# Designing an antibody Fv against a DUF5666 protein

The target was a DUF5666 domain-containing protein from Bacillaceae.

Target sequence: MGDKNDAVRVSFEGRIEELLDNRAIVQVEKGNFSGRVLVDLSVNETETFQVGDKIKVEYDGQVRESDPAQINTLSVKGME

Starting binder: VH: EVQLVESGGGLVKPGGSLKLSCTASGFTFSSYIMSWVRQTPEKRLEWVAFINKDGGRTYYPDTVKGRFTISRDNAENTLYLQMSSLKSEDTAIYYCAREEDFSFAYWGLGTTLTVSS VL: DIQMTQSPSSLSASLGGRVTITCKASQDVFLLLAWYQHKPGKGPRLLIHYASRLEPGIPSRFSGSGSGRDYSFSISNLEPEDVATYYCLQSDYPLSFGAGTKLELK

Predicted complex (target, then binder):
């Protein structure tokens, strides 16, 4: 957790293509990471998200390379 | 047309080794993650190996970990499964499968491995 | 590791009828569940992914539903070509399949 990579927070921007329960399939649009990613939207307890929303996602830099890829989502917020 | 063709199956004694191949065509092979899935004589389906697009990451279930090695040659559009220390429970039909959206939409017809004394 | 309990192991139903097959996961699989049809001599055929999304070209008489740990698959208006073994797959690692359901017509 924080004790294994205290300062490691990596971000990307993407667009929600699909909602799956409390998670979303997000197409990455900006960052050193490409393709689709499964993002845990429940980490943001105050915003409601929908398909087409642009979001900024933070994660711990670890990627499991399934398709969509899987990450440990640290934060999500809406963008314009 | 997407096609996946497995080959290299056969009869092997316990403790032996065998390498399976899967030739891909009709799609950009290097753009897809791949897996091997086997069907046992009891008709159970078991996932046995995963490889990412460039071959840099692999995953295995505990039942084959340390004995099986998945690899790929993207220049030759070919997926491999190197199997060693084979056991009778490895007897199965082995399928090459292309993954997308957490599912396998494309499979080969399979190649049969029999491990018997 | 996630165990999938698929029920029933076999069933027999009449032409034109309806059957339902279930898969229960040992923990939440978050809709990462697919259904396959398998006939001897062929590779498995993907019917449904994301629990309920029908694959292109698959007839609408096939359907899937569920959430959490509990998932169902149904075939309505059974046809002779539906004789097969059906499997669920959960895709949280390590991947695991249900044990299969053999469908026969009466």
């Amino acid at each position: 957790m924080g004790d294994k990579n205290d300062a490691v927070r990596v971000s990307f921007e993407g667009r929600i293509e699909e909602l799956l329960d409390n998670r979303a399939i997000v197409q990455v649009e900006k960052g050193n990471f490409s393709g689709r990613v499964l993002v845990d939207l429940s980490v943001n307890e105050t915003e409601t998200f929908q398909v087409g929303d642009k979001i900024k996602v933070e994660y711990d830099g670890q990627v499991r390379e399934s398709d969509p890829a899987q990450i440990n989502t640290l934060s999500v917020k809406g963008m314009e | 047309e997407v096609q996946l063709v497995e080959s290299g199956g056969g009869l092997v004694k316990p403790g032996g080794s065998l390498k399976l191949s899967c030739t891909a065509s009709g799609f950009t092979f290097s753009s897809y993650i791949m897996s091997w899935v086997r069907q046992t004589p009891e008709k159970r389906l078991e996932w046995v190996a995963f490889i990412n697009k460039d071959g840099g990451r692999t995953y295995y279930p505990d039942t084959v970990k340390g004995r099986f090695t998945i690899s790929r040659d993207n220049a030759e559009n070919t997926l491999y499964l190197q199997m060693s220390s084979l056991k009778s429970e490895d007897t199965a039909i082995y399928y090459c499968a292309r993954e997308e959206d957490f599912s396998f939409a494309y499979w080969g017809l399979g190649t049969t491995l029999t491990v018997s004394s | 590791d996630i165990q999938m309990t698929q029920s029933p192991s076999s069933l027999s139903a009449s032409l034109g009828g309806r059957v339902t097959i279930t898969c229960k996961a040992s923990q939440d699989v978050f809709l990462l569940l697919a259904w396959y049809q398998h006939k001897p001599g062929k590779g498995p055929r993907l019917l449904i992914h994301y629990a309920s999304r029908l694959e292109p070209g698959i007839p609408s008489r096939f359907s899937g539903s569920g959430s959490g740990r509990d998932y169902s698959f149904s075939i309505s208006n059974l046809e002779p070509e539906d004789v097969a073994t059906y499997y669920c797959l959960q895709s949280d690692y390590p991947l695991s399949f249900g044990a299969g359901t053999k469908l026969e017509l009466k």

All structures and binding outcomes here were predicted by computer, not measured.

## The contacts with target Arg23 and Arg36

The first mutant carried light-chain F30R (numbering is sequential along each chain), and the predicted result was essentially no change in binding. Phe30 had rested against target Arg23. Arginine kept that contact and added a backbone hydrogen bond, but brought two positive charges together, and two heavy-chain contacts lapsed. Gains and losses may have cancelled, and the starting design remained the parent sequence.

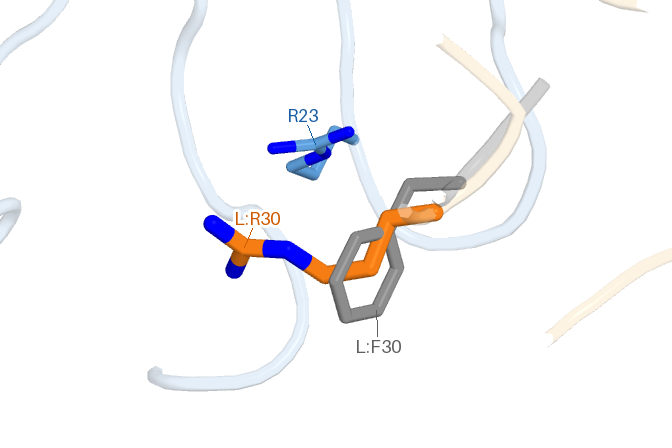
Light-chain F30R beside target Arg23, with the old side chain gray, the new one orange and the target blue. Only one of the repeated predictions is pictured each time, with dashes for its possible hydrogen bonds; the description keeps to bonds found in a majority of the models.

Following heavy-chain D101G, predicted affinity fell sharply. Asp101, in CDR-H3, had made a salt bridge with target Arg36 and a backbone hydrogen bond with target Asp67. Glycine cannot supply the charge, but the mutant could not be placed reliably enough to show what else changed.

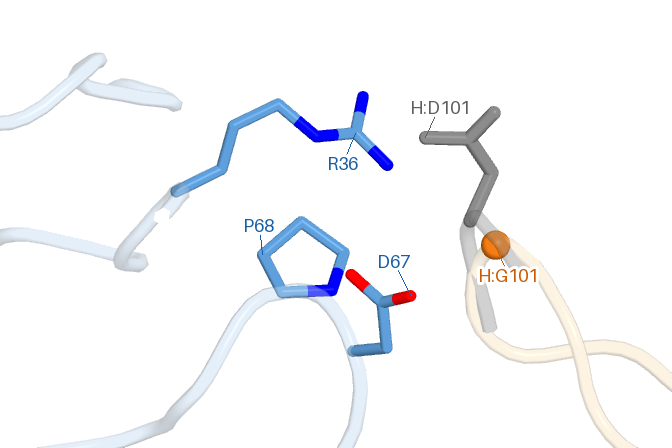
Heavy-chain D101G with target Arg36, Asp67 and Pro68.

Carrying heavy-chain D101Q, the binder formed a far weaker modelled interaction than the parent sequence did. Neutral glutamine preserved the backbone bond to target Asp67 but lost the salt bridge, suggesting that the charge pairing mattered.

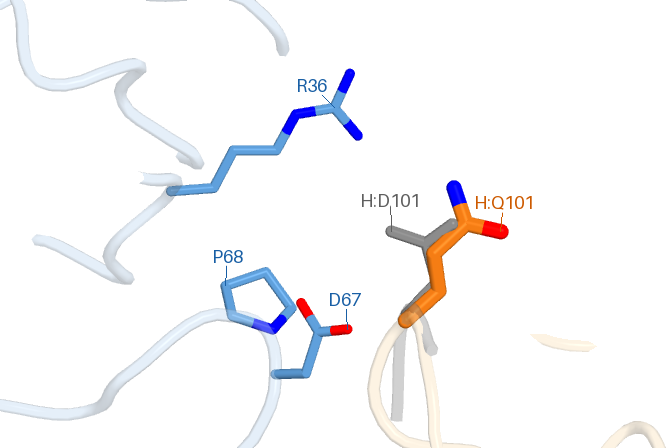
Heavy-chain D101Q with target Arg36, Asp67 and Pro68.

## The target's hydrophobic strands and Val63–Gln70 loop

When the binder took on heavy-chain F102H, computed binding stayed about level. Phe102 had lain against target Leu38, Pro68 and Gln70. Histidine kept the backbone bond to target Asp67, settled against Asp67 and Pro68, and hydrogen-bonded to the Pro68 backbone. Light-chain Leu32 took over the Leu38 contact while light-chain Tyr93 left target Arg64, apparently an even trade.

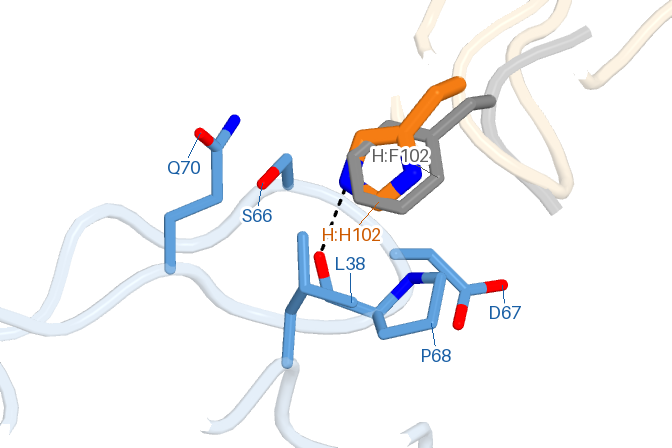
Heavy-chain F102H with target Leu38, Asp67, Pro68 and Gln70.

After light-chain Y50D, expected affinity dropped far below that of the parent sequence. Tyr50, in CDR-L2, had covered target Leu20 and Ile25. No trustworthy structure emerged, but a small charged group would probably suit those hydrophobic side chains poorly.

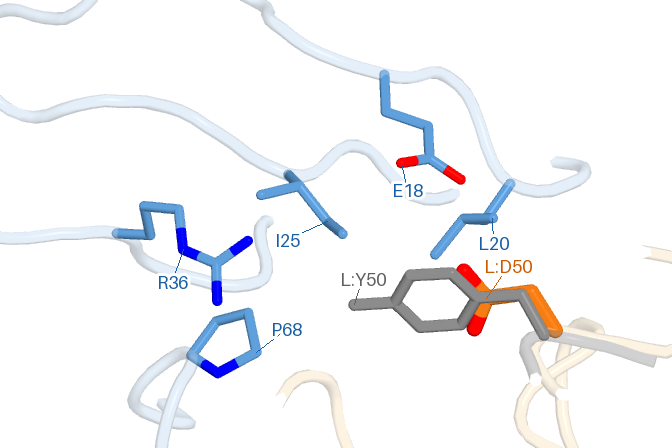
Light-chain Y50D with target Glu18, Leu20 and Ile25.

With heavy-chain Y59Q, the predicted interaction was weaker. The Tyr59 ring in CDR-H2 had leaned on target Arg64, whereas glutamine found no lasting partner. Light-chain Tyr93 also lost Arg64, so uncovering that arginine was a plausible cause.

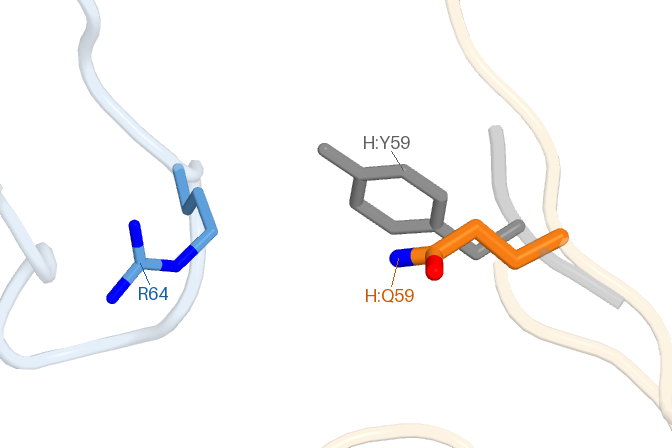
Heavy-chain Y59Q with target Arg64.

Giving the binder light-chain Y50R brought a large predicted loss of binding, and the model could not settle on a bound arrangement. Both charges had now fared badly here, suggesting that target Leu20 and Ile25 preferred tyrosine's uncharged ring.

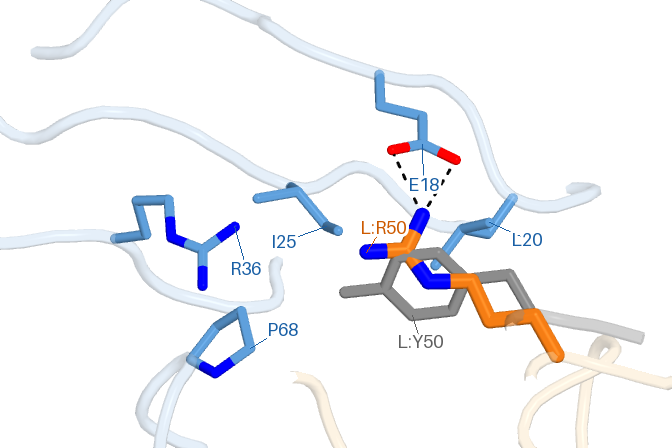
Light-chain Y50R with target Glu18, Leu20 and Ile25.

Following heavy-chain N52L, computed affinity decreased steeply. Asn52 had touched and hydrogen-bonded to target Glu65. Leucine is similar in size, but its side chain cannot donate a hydrogen bond. That was a likely cause, although the mutant's structure was too uncertain to confirm it.

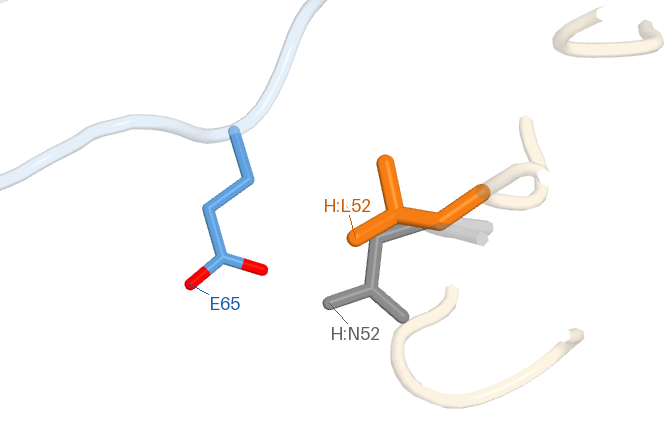
Heavy-chain N52L with target Glu65.

Carrying heavy-chain F102L, the binder formed a stronger predicted interaction, and this mutant became the parent sequence. Leucine kept the backbone bond to target Asp67 and nestled against Asp67 and Pro68, leaving target Leu38 to light-chain Leu32. Heavy-chain Tyr59 and Glu99 gained hydrogen bonds to the target backbone at Glu65 and Asp67, respectively. Histidine had produced the same handover of Leu38 without these two bonds, so leucine may have helped by seating the target loop better.

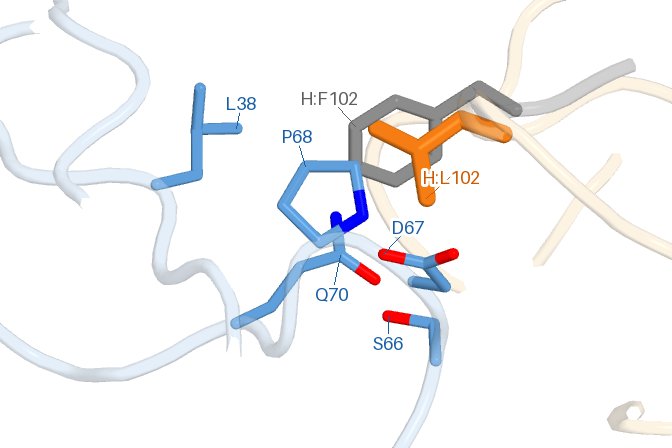
Heavy-chain F102L with target Leu38, Asp67, Pro68 and Gln70.

## CDR-L1 and CDR-H3

When the new parent sequence took on light-chain F30I, the result was a large loss of modelled binding. Isoleucine still touched target Arg23, as phenylalanine had. Farther away, heavy-chain Tyr59 lost its bond to target Glu65 and heavy-chain Glu99 met target Ser66. These shifts did not readily explain so large a drop.

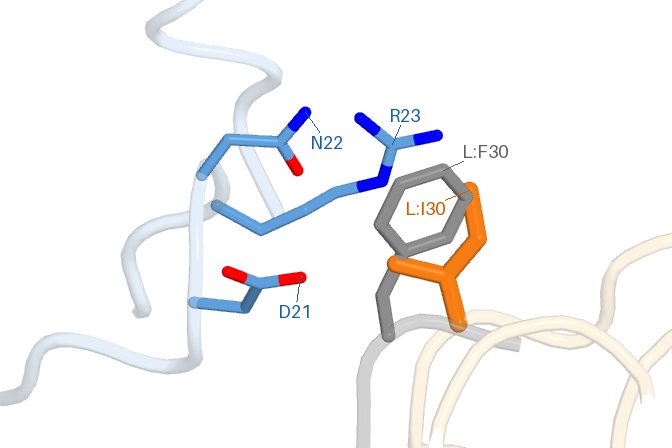
Light-chain F30I with target Asp21, Asn22 and Arg23.

After heavy-chain D101G, now made beside Leu102, predicted affinity again fell sharply. This time the structure could be read: glycine kept the backbone bond to target Asp67, but the Arg36 salt bridge vanished, as did the bond from heavy-chain Glu99 to Asp67. As with glutamine, the backbone contact alone seemed insufficient.

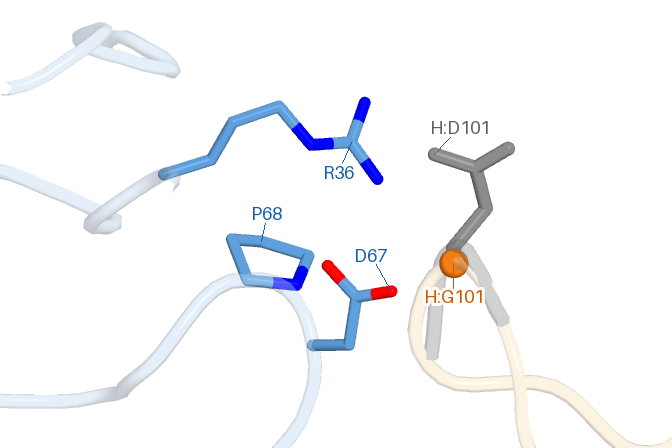
Heavy-chain D101G with target Arg36, Asp67 and Pro68.

Bearing light-chain L31I, the binder was expected to hold the target more weakly than the parent sequence did. Both isomers touched target Leu20 and Asp21. However, light-chain Asp92 lost a salt bridge with target Arg23, and heavy-chain Tyr59 lost its bond to target Glu65. Isoleucine branches nearer the backbone, which may have nudged the binder out of alignment.

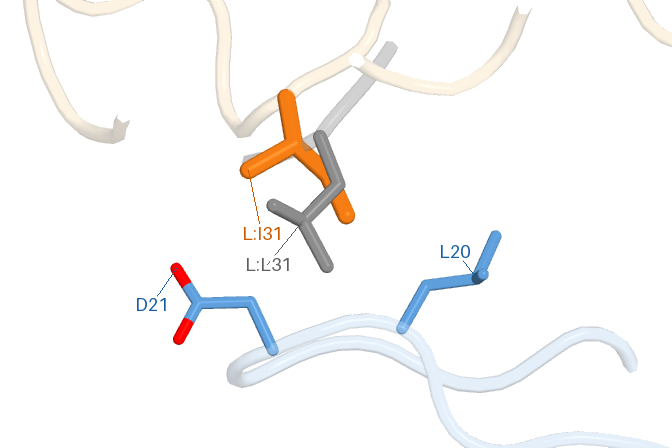
Light-chain L31I with target Leu20 and Asp21.

Introducing heavy-chain E99M improved predicted binding, and the edit joined F102L in the parent sequence. Glu99 had touched target Asp67 and bonded to its backbone; methionine lay against target Ser66 instead. Heavy-chain Tyr59 gained a bond to the target Val63 backbone and closer contact with Glu65. Removing a negative charge near Asp67 probably outweighed the lost hydrogen bond.

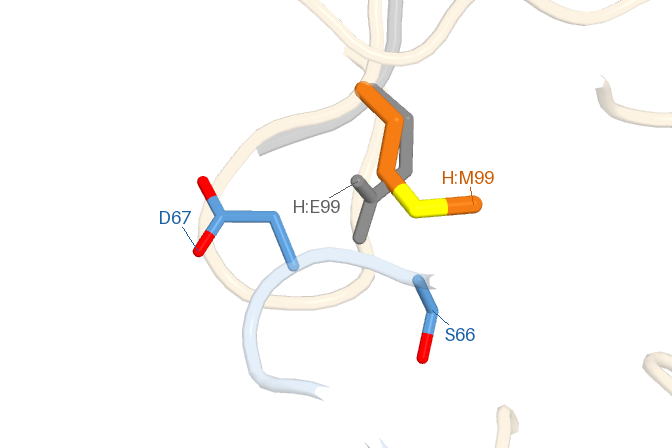
Heavy-chain E99M with target Ser66 and Asp67.

Following the reversion heavy-chain L102F, computed affinity decreased. The restored ring reclaimed target Leu38 from light-chain Leu32 and no longer pressed against target Asp67, though the backbone bond held. Heavy-chain Tyr59 lost its bond to target Val63. Leucine thus seemed the better fit with either residue at heavy-chain position 99.

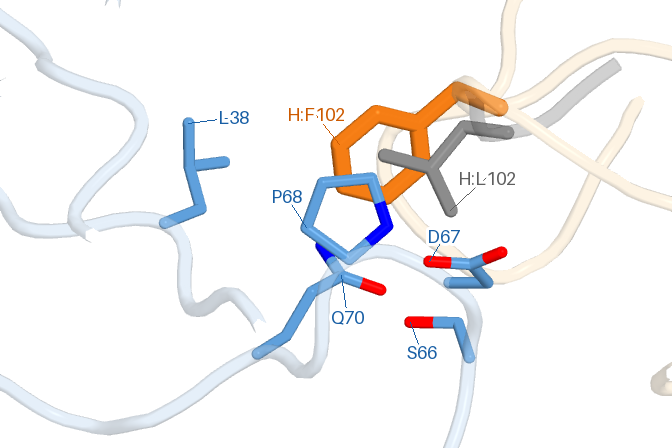
Heavy-chain L102F with target Leu38, Asp67, Pro68 and Gln70.

## Around target Arg64 and Gln70

Carrying heavy-chain Y59T, the binder made a weaker predicted interaction. Tyr59 had by now bonded to the backbones of target Val63 and Glu65 while lying against Arg64 and Glu65. The shorter threonine kept only the Glu65 bond, and heavy-chain Asn52 lost its own bond to that residue. New contacts elsewhere apparently did not compensate.

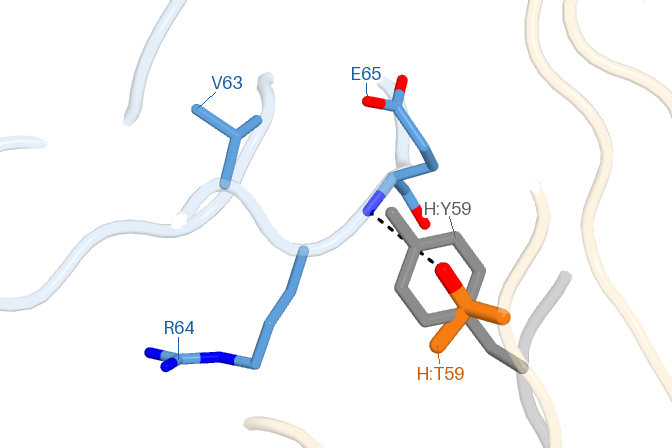
Heavy-chain Y59T with target Val63, Arg64 and Glu65.

When the binder took on heavy-chain Y59E, modelled binding was about unchanged, and the parent sequence kept tyrosine. Glutamate lost both backbone bonds but stayed against target Arg64, while heavy-chain Arg57 reached target Glu65 and light-chain Phe30 reached target Asp21 and Asn22. Glutamine and threonine had both lost Arg64, so that contact may have mattered more than the hydrogen bonds.

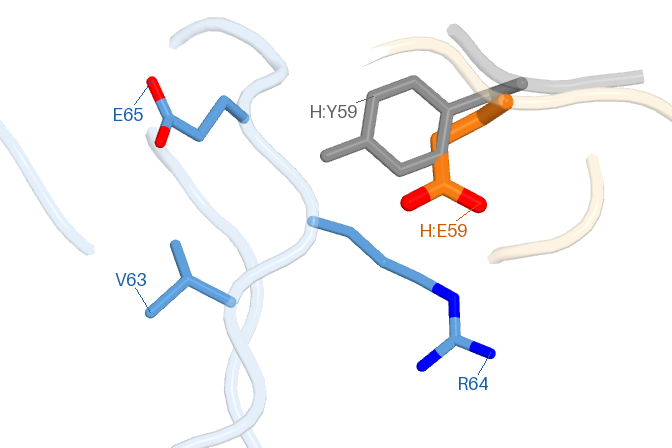
Heavy-chain Y59E with target Val63, Arg64 and Glu65.

After light-chain S91D, predicted affinity decreased. Ser91, in CDR-L3, had hydrogen-bonded through its backbone to target Gln70, which aspartate only grazed. Neighbouring light-chain Asp92 picked up a bond to Gln70, but heavy-chain Tyr59 lost its bond to target Val63. The larger, charged side chain may have disturbed the loop's fit.

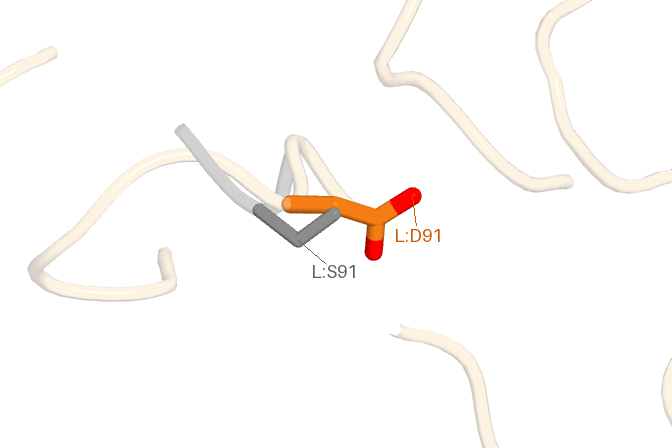
Close-up of light-chain S91D.

## The interface as a whole

The best design carried heavy-chain F102L and E99M, and was predicted to bind far better than the starting design, with a confidently modelled interface.

Final binder: VH: EVQLVESGGGLVKPGGSLKLSCTASGFTFSSYIMSWVRQTPEKRLEWVAFINKDGGRTYYPDTVKGRFTISRDNAENTLYLQMSSLKSEDTAIYYCARMEDLSFAYWGLGTTLTVSS VL: DIQMTQSPSSLSASLGGRVTITCKASQDVFLLLAWYQHKPGKGPRLLIHYASRLEPGIPSRFSGSGSGRDYSFSISNLEPEDVATYYCLQSDYPLSFGAGTKLELK

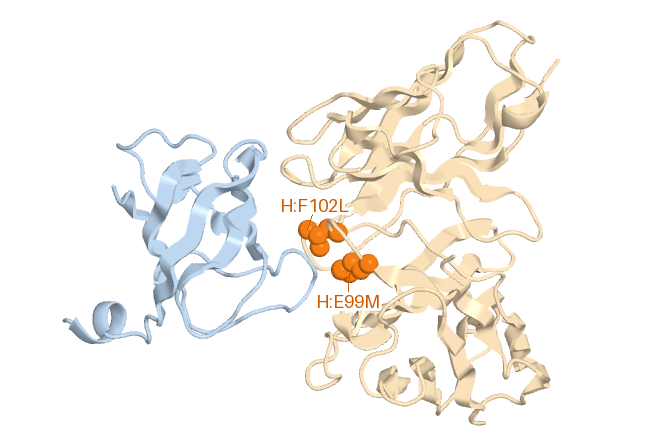
The final complex, with the target pale blue, the binder pale orange and the side chains from heavy-chain E99M and F102L as orange spheres.

The predictions favored a binder that gripped the target's Val63–Gln70 loop mainly with its heavy chain. Heavy-chain Asp101 supplied a negative charge for target Arg36, and heavy-chain Asn52 a hydrogen-bond donor for target Glu65. Beside target Ser66 to Pro68, nonpolar, nonaromatic side chains did best: methionine at heavy-chain 99 and leucine at 102. Heavy-chain 59 appeared to need contact with target Arg64, which tyrosine or glutamate provided.

On the light chain, the predictions favored Tyr50 over target Leu20 and Ile25, Leu31 beside target Leu20, phenylalanine or arginine at 30 against target Arg23, and a small serine at 91. They argued against charge at light-chain 50, isoleucine at light-chain 30 or 31, aspartate at light-chain 91, and giving up the polar contacts of heavy-chain Asn52 or Asp101.